The target, an MBG domain-containing protein from Gammaproteobacteria: VSGNYDLAYQGNNLTITKALLNVIADGKTKVYGDADPSLIYQVSGLKNGDSAGSILTGGLNRDAGENVGVYGINQGVLVLTSGNYDLAYQGNDLTITKALLNVFA

The starting design, an 80-residue minibinder: NNEDDGDLTPEQKEQNAINEFIVKFSRQRLQKAKTKAQMIKRLKDFEKIVAVFEKKGMTKKSQKLFAKLEKEMLKKIAAQ

Modelled complex:
């Protein structure tokens, strides 16, 4: 450092904002009485070669109930493990349909 | 692989595509709702998604897509 100069610095700061990760649940169907299918989701917005498995932990759940009807598939305990993303969760539904009942005379 | 000629960045184009899917899936879920209470829940779920994107900044296209679906949901709920 020379005694003839004062150091003046006028840099632009690089601001790194979080990327947006979209998680979209698959729709599922089962017949009344069947076991639940696996609750599955798709992701988009991954950056820098990240994988869903490296930045998400936990899993989806669904609204309670076993009667014929429509049940929301919810984010549940699915959470980010990365501070580099914000998470947008788009739910879907599990549809339980009627079972076939044979009637004997 | 082609860039749009407009003002949109690759990230904004990706956001638009994602938001088109979100609107499509949200509309499908709304169509499956059988009660007013379920429809209101679908609106609330959708509004949570919109809030995330509003904080991140949205393209005009995404704003219009989300506003249109929200109006559609409100109309359907009111018709119950």
């Amino acid at each position: 450092v020379s005694g003839n100069y004062d150091l003046a610095y006028q840099g632009n700061n690089l601001t790194i904002t979080k990327a947006l990760l979209n998680v979209i649940a698959d729709g599922k169907t089962k017949v009344y009485g069947d076991a639940d299918p696996s609750l599955i989701y798709q992701v988009s917005g991954l950056k820098n070669g990240d994988s869903a498995g490296s930045i998400l932990t936990g899993g989806l759940n669904r609204d309670a109930g076993e009667n014929v009807g429509v049940y929301g598939i919810n984010q549940g305990v699915l959470v980010l493990t990365s501070g580099n993303y914000d998470l947008a969760y788009q739910g879907n539904d599990l549809t339980i349909t009627k079972a076939l009942l044979n009637v004997f005379a | 692989n082609n860039e749009d000629d407009g003002d949109l960045t690759p990230e904004q184009k990706e956001q638009n595509a994602i938001n088109e899917f979100i609107v499509k899936f949200s509309r499908q879920r709304l169509q499956k709702a059988k009660t007013k209470a379920q429809m209101i829940k679908r609106l609330k779920d959708f509004e949570k998604i919109v809030a995330v994107f509003e904080k991140k900044g949205m393209t005009k296209k995404s704003q219009k897509l989300f506003a249109k679906l929200e109006k559609e949901m409100l109309k359907k709920i009111a018709a119950q």

The site lies mostly on the target's strands, where nonpolar Leu20, Ile24 and Ala88 sit among polar Asn22 and Gln90 and acidic Asp86 and Asp93. The binder's first helix covers target Ile24 and the stretch from Gln90 to Asp93, while its second reaches target Leu20, Asp86, Ala88 and Tyr89. Every structure and every effect on binding here is computed rather than measured. Each round edits the incumbent, the best binder so far.

## Round 1: position 14

Does changing glutamate 14 to leucine make binding tighter or looser?

Prediction: Neither; it binds about as well. On the first helix, Glu14 only grazes target Lys47, and leucine finds no lasting partner, so this position seems peripheral. The starting design remains the incumbent.

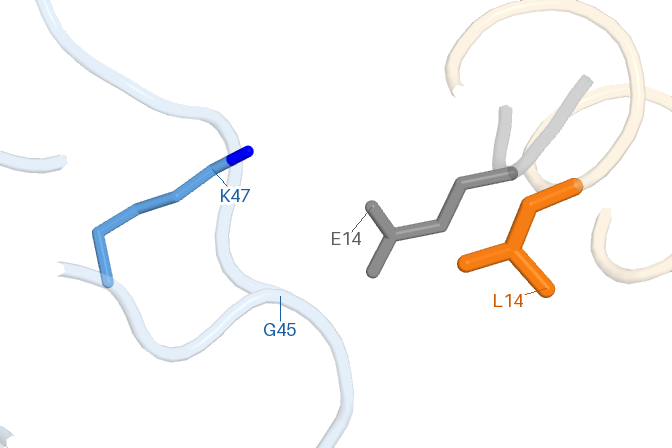
Binder glutamate 14 (gray) to leucine (orange), with target Gly45 and Lys47 (blue). These views use one predicted model apiece and draw its polar contacts as dashes; the text counts only contacts that most of the models share.

## Round 2: position 18

If isoleucine 18 to phenylalanine were the only edit, would binding remain the same?

Prediction: Yes, about the same. Ile18, on the first helix, brushes target Asn22, while the larger ring rests against both Asn22 and Ile24. The added contact brings no clear advantage, and isoleucine stays.

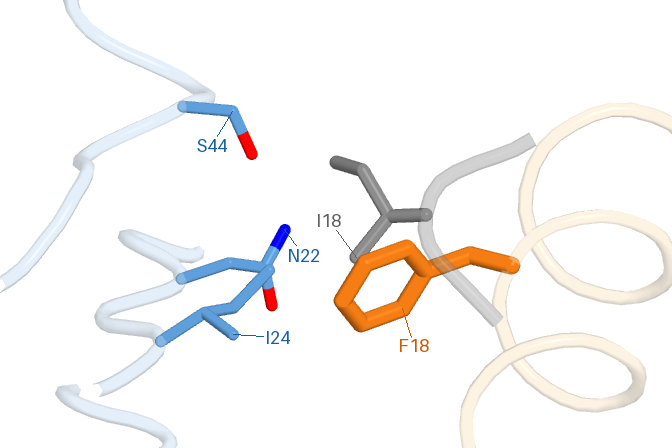
Isoleucine 18 to phenylalanine, with target Asn22, Ile24 and Ser44.

## Round 3: position 56

Is the interaction likely to be reinforced by changing lysine 56 to histidine?

Prediction: Yes, likely reinforced. On the second helix, Lys56 forms a salt bridge with target Asp86 and a hydrogen bond to the backbone of target Lys18. Histidine instead hydrogen-bonds to Asp86 and nestles against target Ala19, Leu20 and Asp86. A polar ring plausibly suits this mixed patch because it can pack and bond at once. This variant becomes the incumbent.

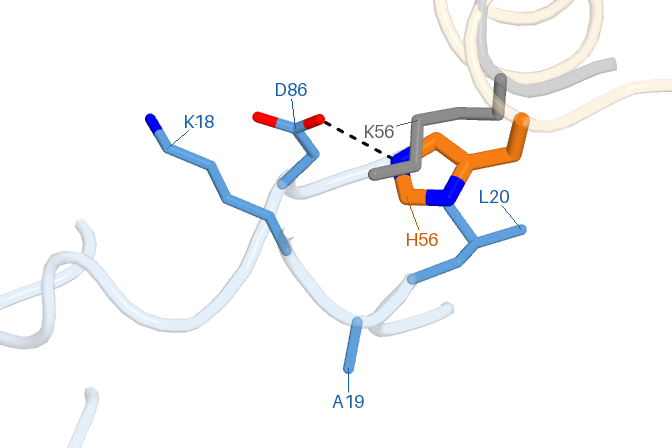
Lysine 56 to histidine, with target Lys18, Ala19, Leu20 and Asp86.

## Round 4: position 29

Could arginine 29 to leucine give the binder a tighter hold?

Prediction: No, a looser hold. From the first helix, Arg29 lies along target Gly91, Asn92 and Asp93, hydrogen-bonding to the Asn92 backbone and forming a salt bridge with Asp93. Leucine's side chain can make neither polar link, which may be why the variant cannot be placed reliably on the target. Arginine stays.

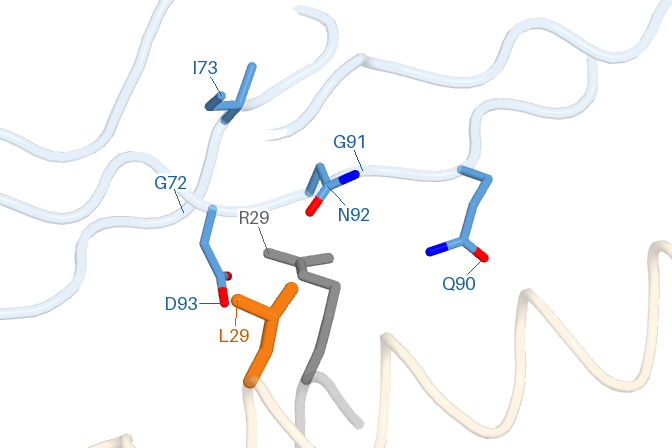
Arginine 29 to leucine, with target Gly91, Asn92 and Asp93.

## Round 5: position 52

With valine 52 changed to serine, is binding tighter or looser than the incumbent's?

Prediction: Looser, unfortunately. Val52, on the second helix, sits against target Ala88. With serine, the binder's placement becomes uncertain. A small polar side chain probably covers that nonpolar spot poorly, and serine is also a weak helix former. Valine stays.

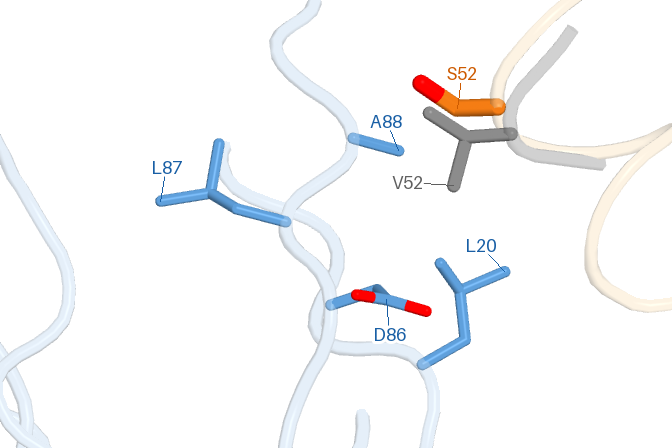
Valine 52 to serine, with target Leu20, Asp86, Leu87 and Ala88.

## Round 6: position 56

If histidine 56 to methionine were the only difference, would binding remain the same?

Prediction: No, it would decrease. Methionine still touches target Leu20 but gives up Ala19 and Asp86, including the hydrogen bond. Nonpolar bulk alone appears insufficient for this patch, so the incumbent keeps histidine.

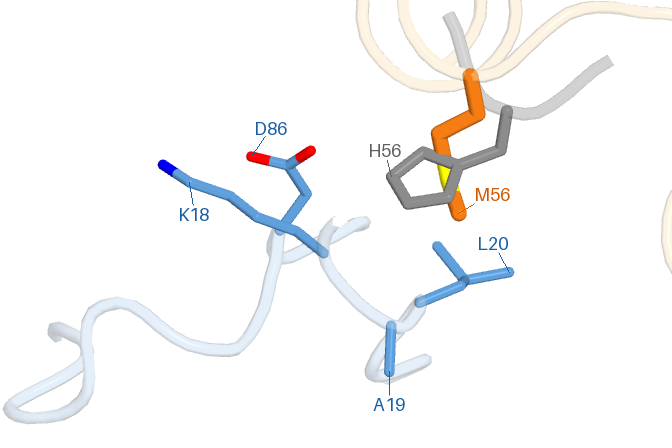
Histidine 56 to methionine, with target Lys18, Ala19, Leu20 and Asp86.

## Round 7: position 21

Is phenylalanine 21 to lysine likely to reinforce the interaction?

Prediction: Yes, and by a large margin. On the first helix, Phe21 leans on target Ile24, which lysine only skims, so the local contact does not explain the gain. Nearby, binder Ile18 now meets target Asn22 and Ser44, and binder Ile22 meets target Gln90. Removing the ring may let the helix settle differently. Lys21 joins His56 in the incumbent.

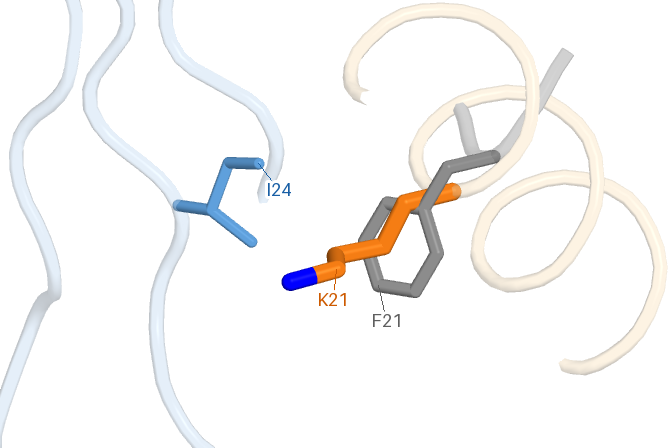
Phenylalanine 21 to lysine, with target Ile24.

## Round 8: position 29

Could arginine 29 to asparagine tighten the binder's hold?

Prediction: No, the hold is far looser. No dependable bound arrangement emerges. Asparagine can form hydrogen bonds, but it is neutral and probably too short to replace arginine's links to target Asn92 and Asp93. The edit is dropped.

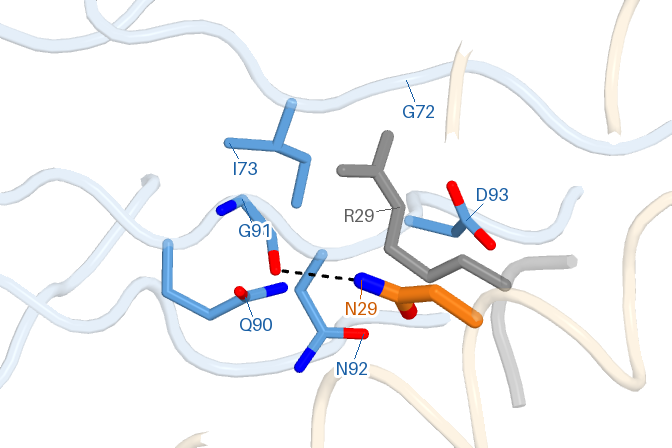
Arginine 29 to asparagine, with target Gly91, Asn92 and Asp93.

## Round 9: position 29

Does the arginine 29 to proline variant bind more tightly or more loosely?

Prediction: Far more loosely. The complex cannot be modelled with confidence. Proline offers no charge to target Asp93 and, lacking a backbone amide hydrogen, may also distort the first helix. The incumbent stands.

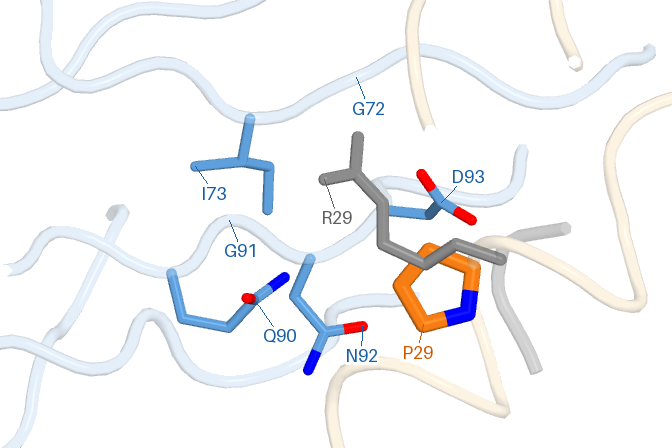
Arginine 29 to proline, with target Gly91, Asn92 and Asp93.

## Round 10: position 29

Would binding remain the same after changing only arginine 29 to tryptophan?

Prediction: No, it would decrease sharply. Tryptophan still covers target Gly91 and Asn92 but loses the backbone hydrogen bond and the salt bridge. Binder Arg42 pairs with target Asp93 instead, without making up the loss. Filling the space seems not to be enough, and arginine stays.

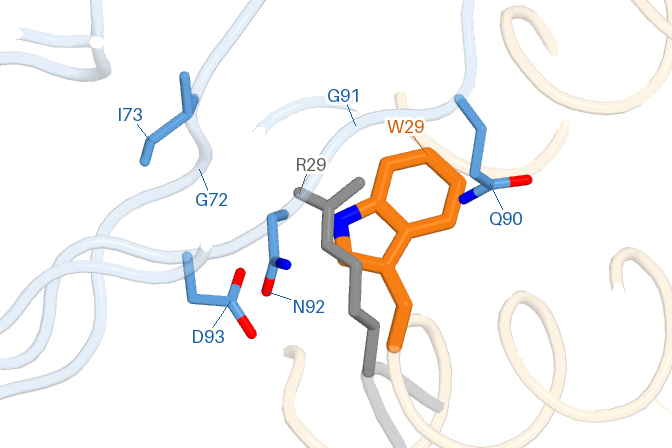
Arginine 29 to tryptophan, with target Gly91, Asn92 and Asp93.

## Round 11: position 29

Is the interaction likely to be reinforced by arginine 29 to lysine?

Prediction: No, likely severely undermined. Although the positive charge survives, the binder has no reliable placement. Arginine's broad guanidinium group can engage target Asp93 and the Asn92 backbone together, which lysine's single amine presumably cannot do here. The edit is dropped.

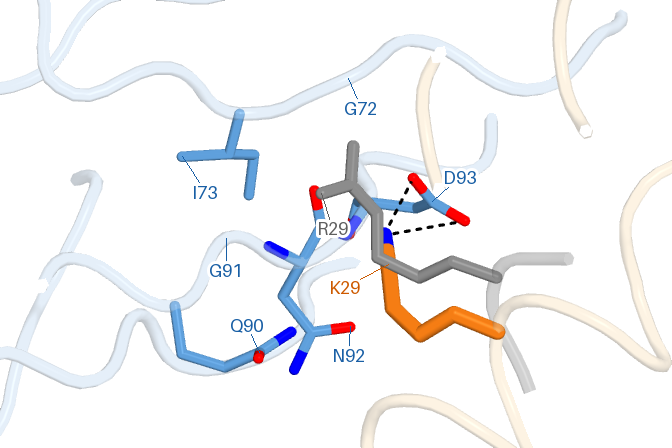
Arginine 29 to lysine, with target Gly91, Asn92 and Asp93.

## Round 12: position 52

Could valine 52 to methionine give a tighter hold on the target?

Prediction: No, the hold stays similar. Methionine trades target Ala88 for Leu20 and Asp86, while binder Lys55 stops resting on that aspartate. The exchange looks roughly even, and valine stays.

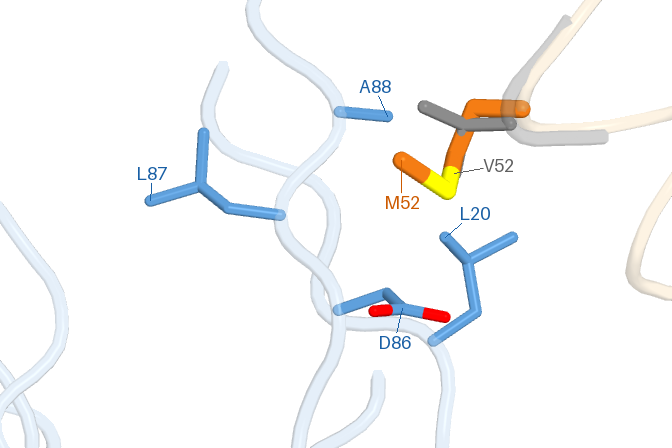
Valine 52 to methionine, with target Leu20, Asp86, Leu87 and Ala88.

## Round 13: position 29

Does arginine 29 to glutamine make binding tighter or looser?

Prediction: Far looser. How this variant would sit on the target is unresolved. Glutamine reaches farther than asparagine but still has no charge for target Asp93, suggesting that polarity and moderate length cannot stand in for arginine. The incumbent is unchanged.

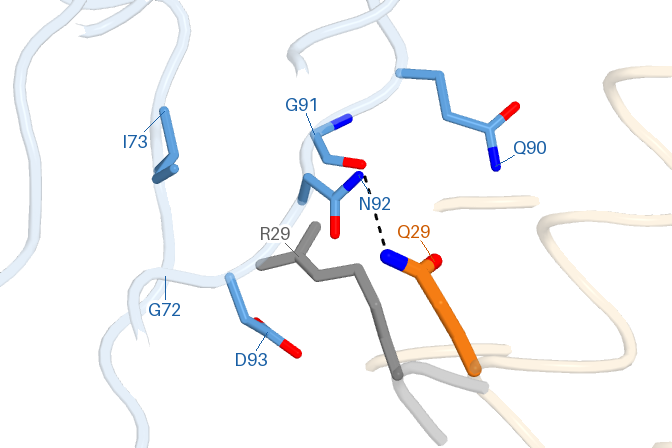
Arginine 29 to glutamine, with target Gly91, Asn92 and Asp93.

## Round 14: position 41

If lysine 41 to leucine were the only edit, would binding remain the same?

Prediction: Yes, much the same. Neither side chain keeps a persistent contact with the target from this part of the second helix, which probably explains the indifference. Lysine stays.

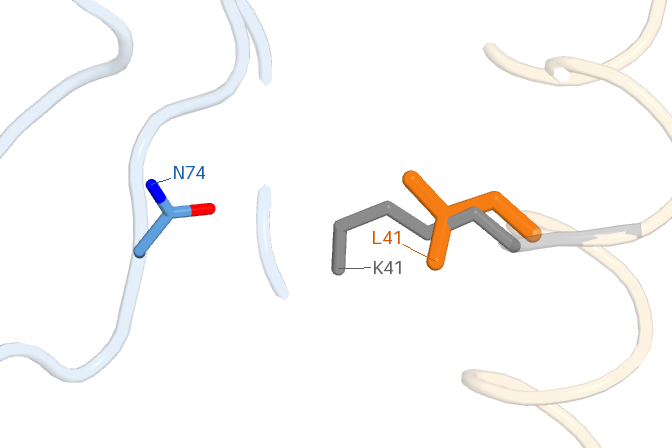
Lysine 41 to leucine, with target Asn74.

## Round 15: position 22

Is isoleucine 22 to tyrosine likely to reinforce the interaction?

Prediction: No, likely left as is. On the first helix, Ile22 touches target Gln90. Tyrosine also spreads over target Asn22, Ile24 and Ala88, hydrogen-bonding to Asn22 and the Ala88 backbone. Binder Ile18 loses target Ser44, but the contacts do not clearly explain why the richer network earns nothing. Isoleucine stays.

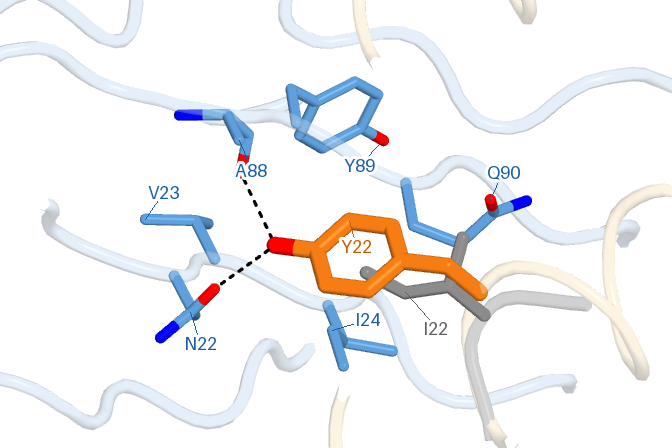
Isoleucine 22 to tyrosine, with target Asn22, Ile24, Ala88 and Gln90.

## Round 16: position 52

Could valine 52 to lysine give the binder a tighter hold?

Prediction: No, a similar hold. Lysine keeps contact with target Ala88 and extends along Asp86 and Leu87, adding a salt bridge to the former and a hydrogen bond to the latter's backbone. Binder His56, however, loses its packing against target Ala19 and Asp86, perhaps cancelling the benefit. Valine stays.

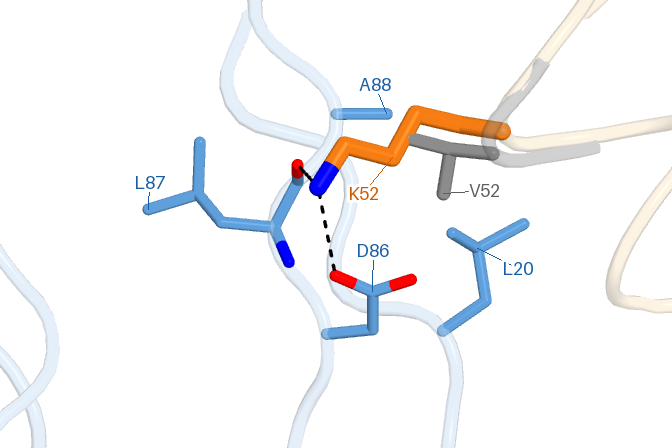
Valine 52 to lysine, with target Leu20, Asp86, Leu87 and Ala88.

## Round 17: position 25

Does the phenylalanine 25 to isoleucine variant bind more tightly or more loosely?

Prediction: More tightly than the incumbent. On the first helix, Phe25 touches target Ile24 and Gln90. Isoleucine keeps only Gln90, while binder Ile22 takes up the contact with target Ile24. The smaller side chain may give its neighbour room to fit. Ile25 is carried forward.

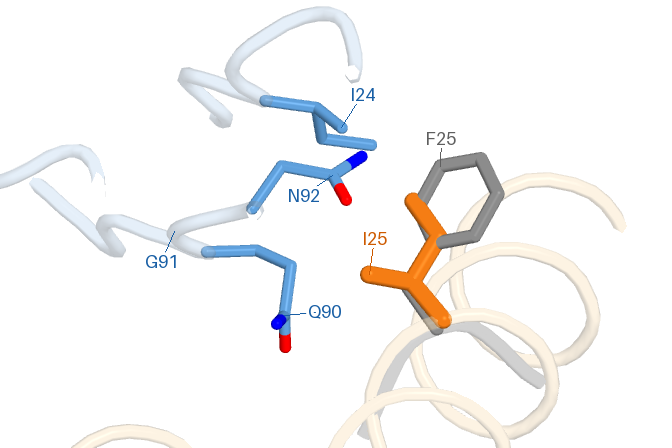
Phenylalanine 25 to isoleucine, with target Ile24, Gln90, Gly91 and Asn92.

## Round 18: position 18

If isoleucine 18 to phenylalanine were the only difference from the present incumbent, would binding remain the same?

Prediction: No, it would decrease greatly. The ring retains target Asn22 and Ser44 and adds target Ile24, which binder Ile22 then loses. This edit is neutral in round 2, so its cost depends on the surrounding design; it may now crowd a better-seated helix. Isoleucine stays.

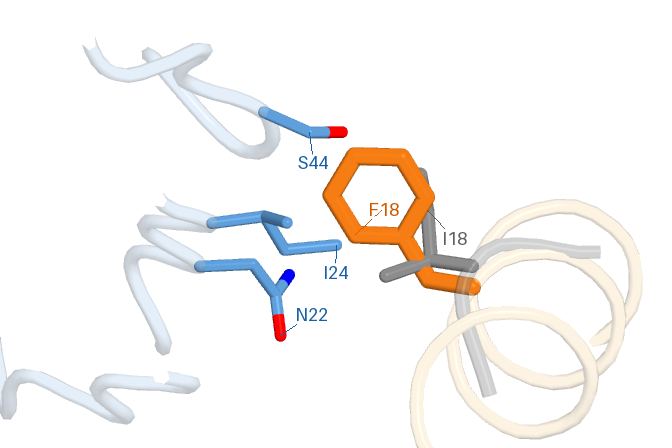
Isoleucine 18 to phenylalanine, with target Asn22, Ile24 and Ser44.

## Round 19: position 56

Is the interaction likely to be reinforced by histidine 56 to tyrosine?

Prediction: No, likely left as is. Tyrosine preserves the packing against target Ala19, Leu20 and Asp86 and the hydrogen bond to Asp86. It adds target Lys18, while binder Ile22 loses target Ile24. Either polar ring seems to serve, and histidine stays.

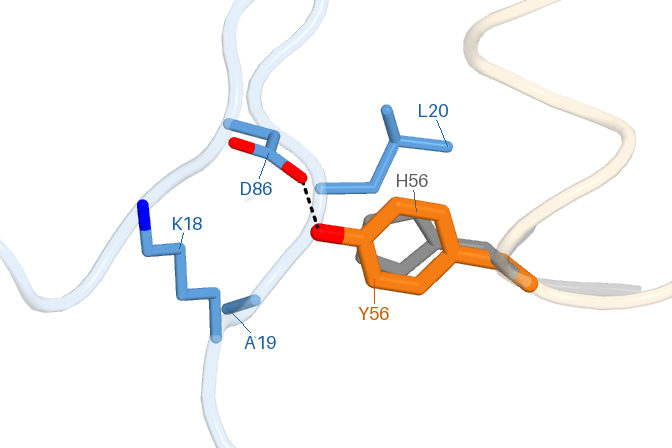
Histidine 56 to tyrosine, with target Lys18, Ala19, Leu20 and Asp86.

## What the predictions favor

The best design overall: NNEDDGDLTPEQKEQNAINEKIVKISRQRLQKAKTKAQMIKRLKDFEKIVAVFEKHGMTKKSQKLFAKLEKEMLKKIAAQ

It combines lysine 56 to histidine, phenylalanine 21 to lysine and phenylalanine 25 to isoleucine. Its predicted binding is far better than the starting design's, and its interface is modelled with confidence.

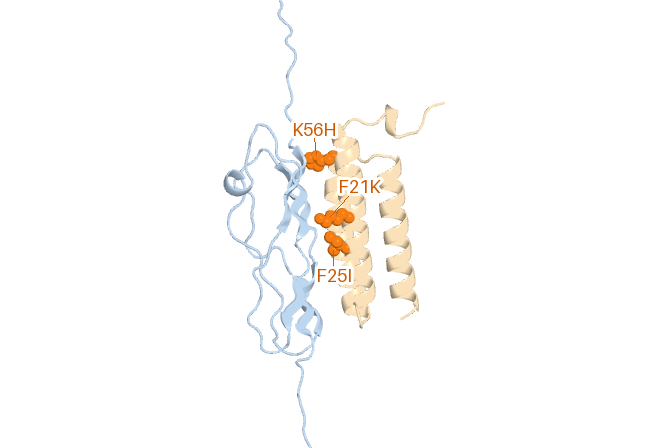
The final complex, with the target pale blue, the binder pale orange and the side chains that differ from the start as orange spheres.

The predictions most consistently favor arginine at binder position 29, linking target Asp93 and the Asn92 backbone. At position 56 they favor a hydrogen-bonding ring, histidine or tyrosine, against target Ala19, Leu20 and Asp86. Position 52 accepts valine, methionine or lysine, all of which offer more hydrocarbon surface than serine.

Along the first helix, they favor Lys21 and isoleucines at 18 and 25, with isoleucine or tyrosine at 22, facing target Asn22, Ile24, Ser44 and Gln90. Binder Ser26, Ile49 and Phe53 also line the interface, though no edit tests them, while positions 14 and 41 tolerate leucine without benefit.

They argue against replacing Arg29, even with lysine, and against serine at 52, methionine at 56, and phenylalanine at 21, 25 or, in the final setting, 18. Near target Ile24, a side chain that leaves room for its neighbours appears to serve better than a bulky one that touches more of the target itself.